Substitutions in a minibinder against a bacterial CGNR zinc finger protein

The target was a bacterial zinc finger CGNR domain-containing protein.

Target sequence: METVQAAPLPDGIPELAIVGGDLALDFANTVDDPLGPRRFDHLADYRALLVWAQRVGLLTSGLPLLDLAAEQPPEAAAVVRRAAQLRDALNLIFGQVIDGVPTDEGWRQLRPFVVEAIDRADLVDATPAWELAELRSPLWPVAHQAYVLLTGPDLPRVKRCAACPWLFVDGSRNGSRRWCSMEICGTSQKISRYVARRAERRSR

Starting binder: MLRIIFELTTKKKKYKIDVDVKDYLIPQFRAALPDPDKLKKFLLQQVHNSYDIDDFFDPDDVVSIKILSVKEIN

All structures and outcomes here were computed from models of the binding interface, not measured.

Trial 1 combined Y24->N in the binder's first helix with D58->Y in a loop, and predicted binding was much weaker. Y24 had lain against target G21, D22, L23 and V56, hydrogen bonding to D26 and the G21 and D22 backbones, while D58 had formed a salt bridge with target K190. The variant could not be placed reliably, so the starting design remained the parent.

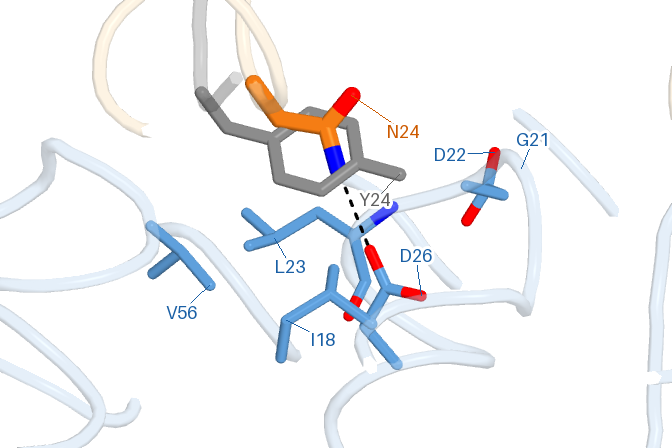
Y24->N near target G21, D22, L23 and D26, with the old side chain gray, the new one orange and target residues blue. Throughout, dashed lines are the polar contacts of just the one model drawn; the text follows the consensus of the predictions, so the two can differ.

Trial 2 made two loop substitutions, D52->G and D55->L, and predicted affinity rose sharply. D52 had hydrogen bonded to target S172, N174 and S176, whereas glycine only grazed this region. Binder H48 also lost its hydrogen bond to target R177, but the binder's backbone gained bonds from S50 to target S172 and from Y51 and I53 to target S176. Position 55 had no steady contact before or after. Removing the side chain at 52 probably let the main chain settle against the target loop, although neither substitution was tested alone. This design became the parent.

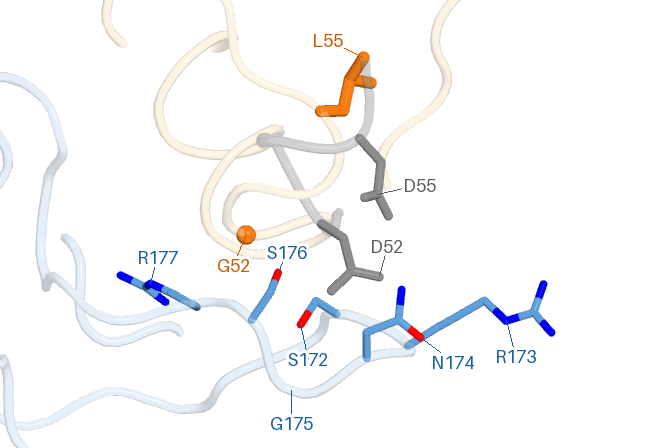
D52->G and D55->L with the target loop from S172 to R177.

Trial 3, G52->S, scored far below the parent. The serine leaned on target R177 and binder D54 reached target M182, but the backbone bonds from binder S50 and Y51 disappeared, as did the bond from Y24 to target G21. Even a small side chain seemed to disturb the main-chain fit.

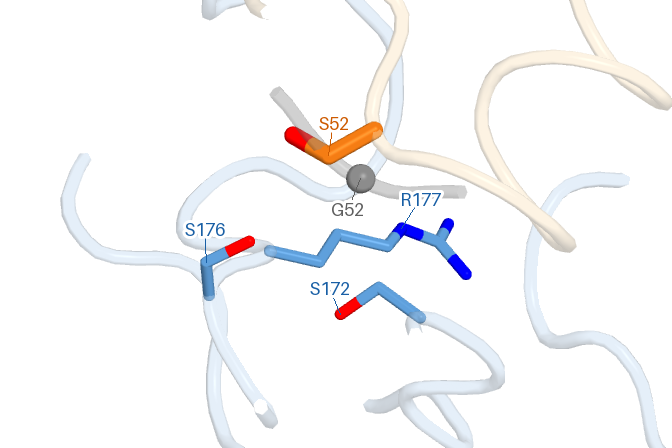
G52->S near target S172, S176 and R177.

In trial 4, S50->A in the second helix gave a better predicted binder. Alanine kept the backbone bond to target S172, and the neighbouring binder N49 gained packing against target R177. The hydroxyl was apparently dispensable, and alanine's preference for helices may have steadied this segment. The new parent carried S50->A along with D52->G and D55->L.

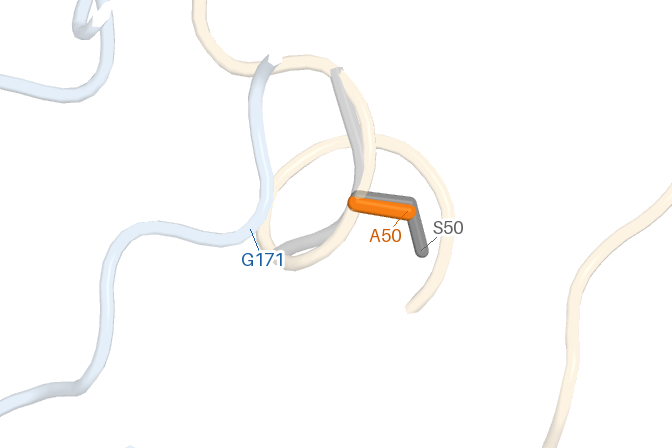
S50->A near target G171.

Trial 5 paired P27->T in the first helix with G52->L, and predicted affinity fell steeply. P27 had rested on target G57, but the variant gave no dependable complex for comparison. Leucine plausibly crowded the loop where serine had already been unfavourable, though the threonine may have contributed.

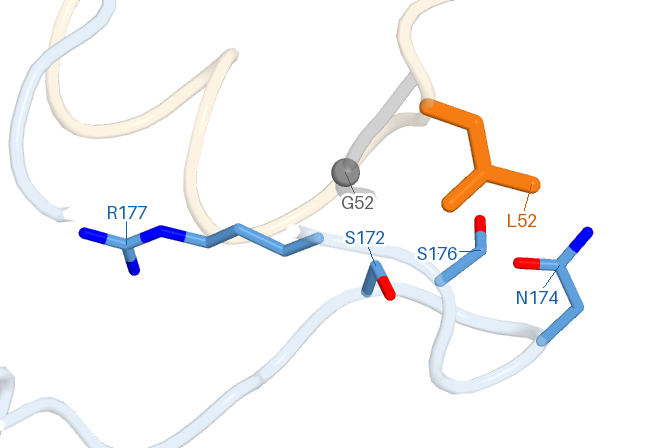
G52->L near target S172, N174, S176 and R177.

Trial 6 changed the same positions with P27->E and G52->A, and predicted binding was again much weaker. Glutamate preserved the contact with target G57. Alanine, like serine, met target R177, while binder Y51 and I53 lost their backbone bonds to target S176 and Y24 lost its bond to target G21. New contacts from binder D54 and D60 to target M182 and K190, respectively, did not compensate. The resemblance to trial 3 suggested that position 52 was involved.

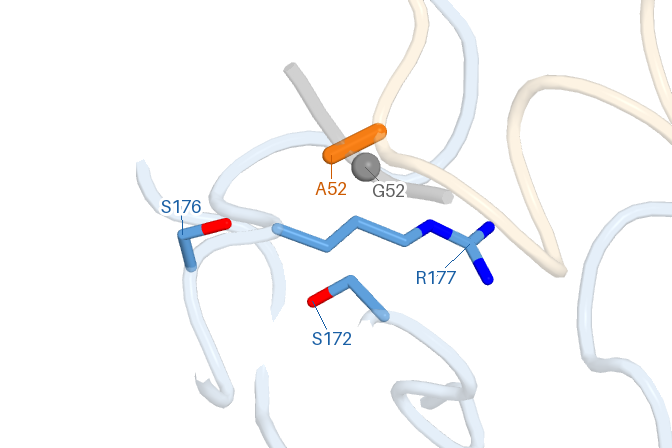
G52->A near target S172, S176 and R177.

With Q45->R in the second helix, trial 7 produced a far poorer predicted binder. The glutamine had sat against target V19 and hydrogen bonded to target S181 and the C180 backbone. No trustworthy placement emerged with arginine, which may have been too long, or too costly to bury, at this site.

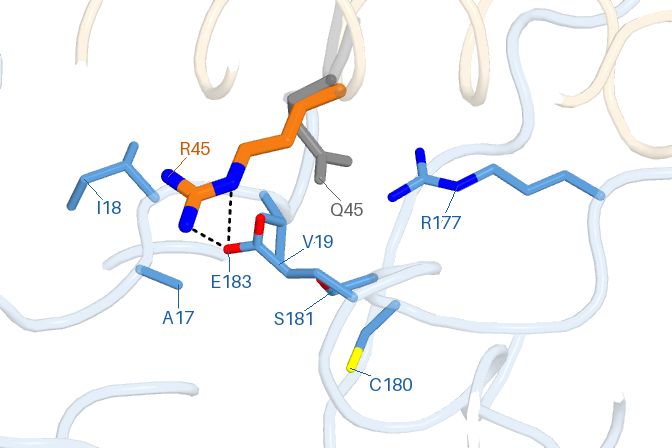
Q45->R near target V19, C180 and S181.

Trial 8 introduced Y24->R and K41->T, and predicted affinity decreased greatly. The pair removed both the aromatic ring beside target L23 and V56 and the second helix's salt bridge to target E183. The binder's position became uncertain, and the two losses could not be weighed separately.

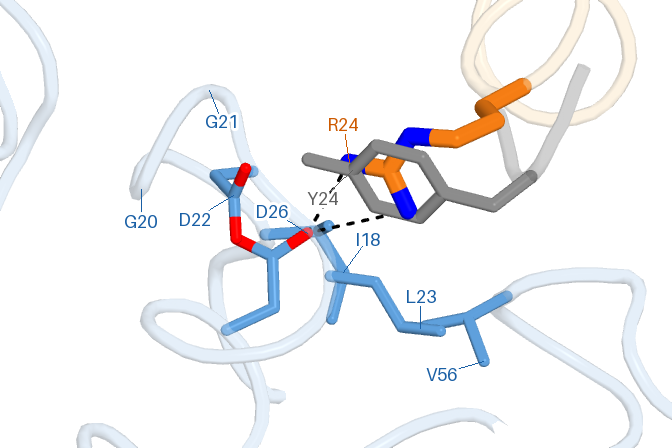
Y24->R near target G21, L23, D26 and V56.

Trial 9, with D54->L and F56->S in the loop after the second helix, scored far below the parent. D54 had hydrogen bonded to target N174 and S176, and F56 had lain against target M182. Leucine offered no side-chain hydrogen bonds and serine little hydrophobic surface, so either might explain why no convincing complex was found.

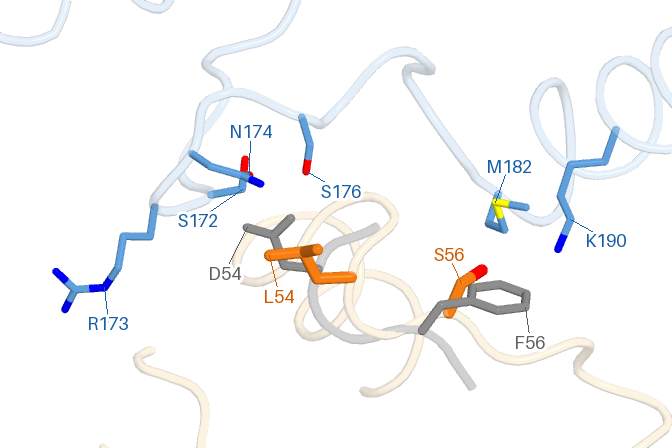
D54->L and F56->S near target N174, S176 and M182.

Trial 10 made Q28->N in the first helix, and predicted binding was weaker. The glutamine had only brushed target I18 and R55. The shorter amide gained a hydrogen bond to the R55 backbone, but binder Y24 lost both its bond to and its packing against target G21. The new bond seemingly came at the expense of a more valuable contact.

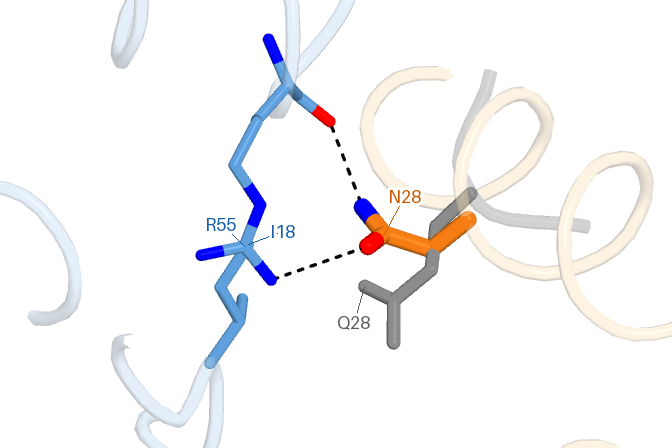
Q28->N near target I18 and R55.

In trial 11, N49->D in the second helix made predicted affinity fall sharply. Aspartate turned the hydrogen bond with target R177 into a salt bridge, which would ordinarily look attractive. However, its backbone pairing moved from target G171 to S172, binder A50 and Y51 lost their backbone bonds, and binder D54 no longer rested on target N174. The shifted pairing probably cost more than the charge gained.

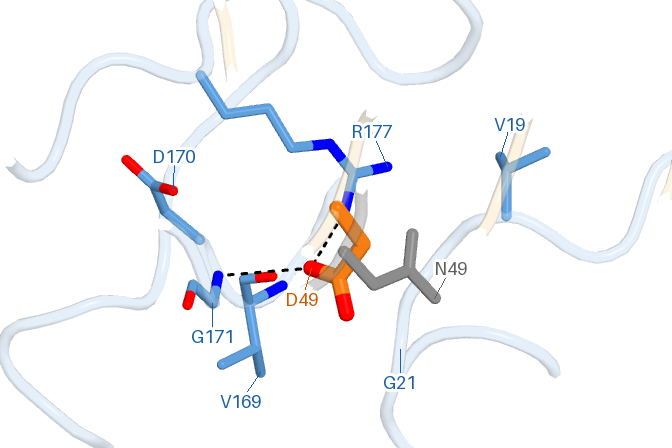
N49->D near target D170, G171 and R177.

Trial 12 tested Y24->S alone, and the variant was a much poorer predicted binder, with no well-defined placement. Serine retained a hydroxyl but presumably could neither reach the tyrosine's hydrogen-bond partners nor cover target L23 and V56. This isolated the importance of Y24, which trials 1 and 8 had only suggested.

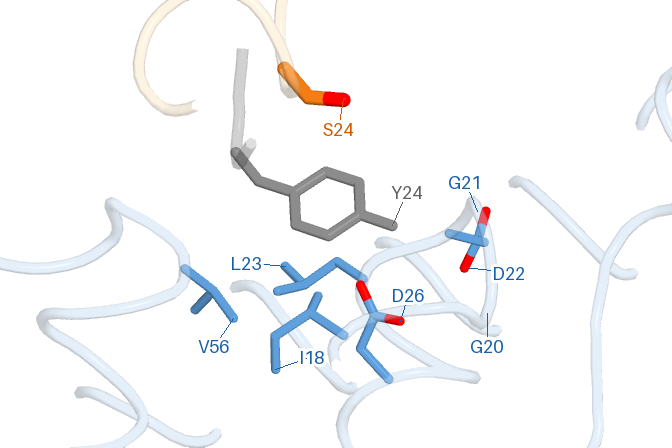
Y24->S near target G21, D22, L23, D26 and V56.

Trial 13 combined Q45->I and H48->W in the second helix, and predicted affinity decreased steeply. Isoleucine kept contact with target V19 but could not bond to C180 or S181. Tryptophan retained histidine's contacts with target R177, M182 and the W179 backbone, and added packing against W179. Elsewhere, binder N49 gained bonds to the target backbone, but K41 lost target E183 and Y24 lost target V56. Extra hydrophobic bulk apparently did not repay these losses.

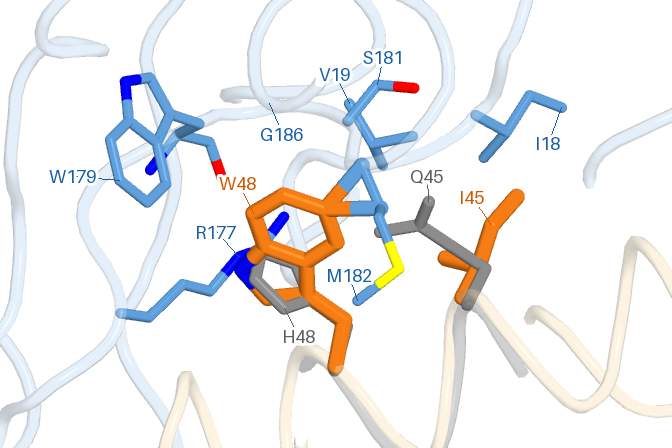
Q45->I and H48->W near target V19, W179, S181 and M182.

Trial 14, Q45->L with A50->H, also scored far below the parent. Leucine touched target V19 without the glutamine's hydrogen bonds, and histidine merely skimmed target G171 to R173, losing the backbone bond to S172. The binder shifted, parting Y24 from target V56 and P27 from target G57, while N49 switched its backbone pairing to target S172. Either lost polarity at 45 or bulk at 50 could have moved it.

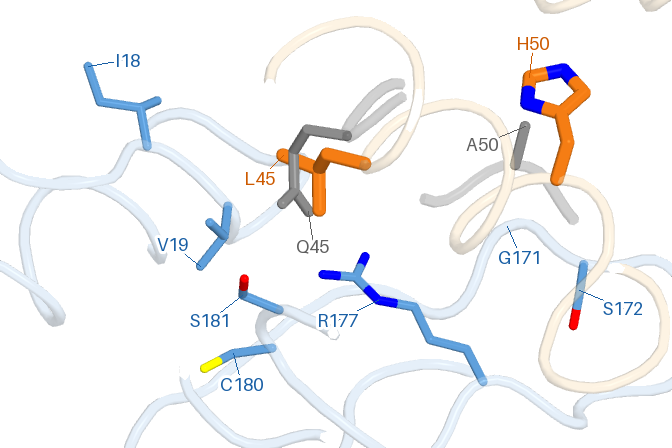
Q45->L and A50->H near target V19, G171, S172 and S181.

In trial 15, Y51->E in the second helix and F56->D in the following loop left predicted binding much weaker. Glutamate kept the backbone bond to target S176, but aspartate lost the phenylalanine's contact with target M182. Binder D54 loosened its hold on target N174 and S176, and Y24 lost its bond to target G21. As in trial 9, losing a hydrophobic partner for the methionine was a plausible cause, but it was not isolated.

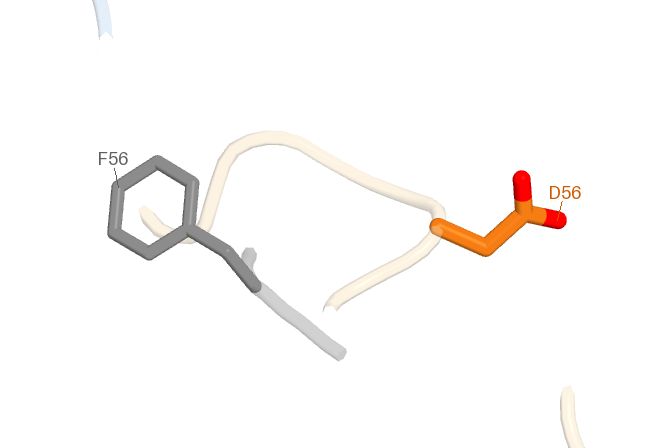
F56->D, with the old binder laid onto the new pose and no target residue close enough to draw.

Trial 16 made Y51->H and D54->Y, and predicted affinity fell a long way. Both new residues made only glancing contact with target S176. The bonds from position 54 to target N174 and S176 were gone, as were the backbone bonds from binder positions 51 and 53. A compact polar group at 54 probably suited this loop better than leucine or tyrosine, although each came with a second substitution.

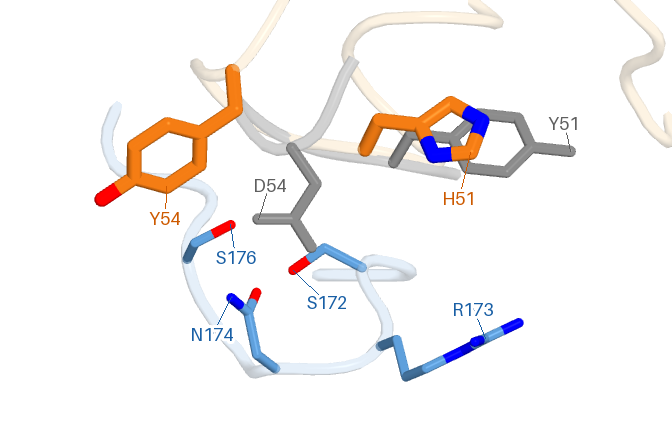
Y51->H and D54->Y near target S172, N174 and S176.

Trial 17, H48->T, yielded a far poorer predicted binder. Threonine still touched target R177 but lost target M182 and the bond to the W179 backbone, and binder Y24, N49 and A50 each lost a contact. Histidine and tryptophan had both spanned these target residues, so threonine was probably too short.

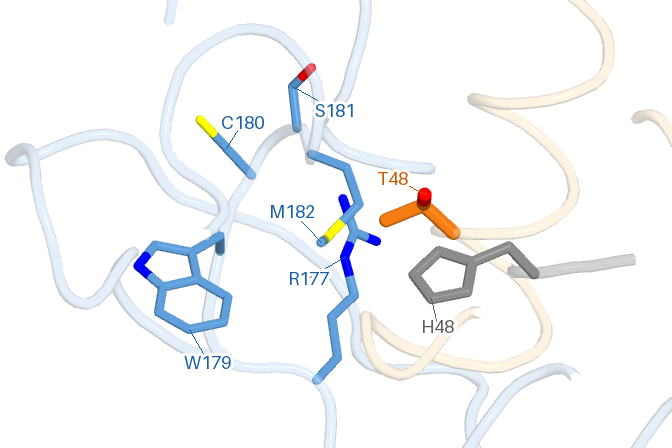
H48->T near target R177, W179 and M182.

The best design overall was that of trial 4, which carried S50->A, D52->G and D55->L. Its predicted binding was much stronger than that of the starting design, and its interface was modelled with confidence.

Final binder: MLRIIFELTTKKKKYKIDVDVKDYLIPQFRAALPDPDKLKKFLLQQVHNAYGIDLFFDPDDVVSIKILSVKEIN

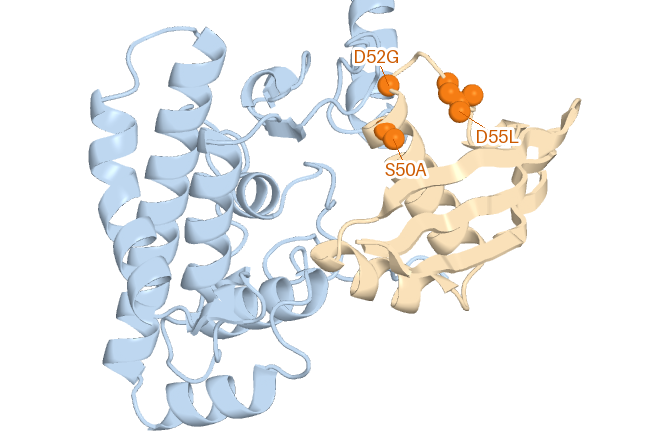
The final complex, with the target pale blue, the binder pale orange and side chains that differ from the start as orange spheres.

Taken together, the predictions favoured a binder that held this target through two helices and a closely fitted loop. The first helix needed tyrosine at 24, covering target L23 and V56 while bonding to G21, D22 and D26, and glutamine was preferred to asparagine at 28. The second helix did best with glutamine at 45 for target C180 and S181, histidine at 48 for target W179 and M182, and neutral asparagine at 49 beside target R177. Alanine at 50 and glycine at 52 appeared to let the binder's backbone bond directly to target S172 and S176. Lysine at 41 for target E183, aspartate at 54 for target N174 and S176, and phenylalanine at 56 for target M182 also looked worth keeping, on the evidence of paired substitutions only. The predictions disfavoured a side chain at 52, shorter residues at 24 or 48, charged or purely hydrophobic residues at 45, and new contacts gained at the cost of the existing backbone hydrogen bonds.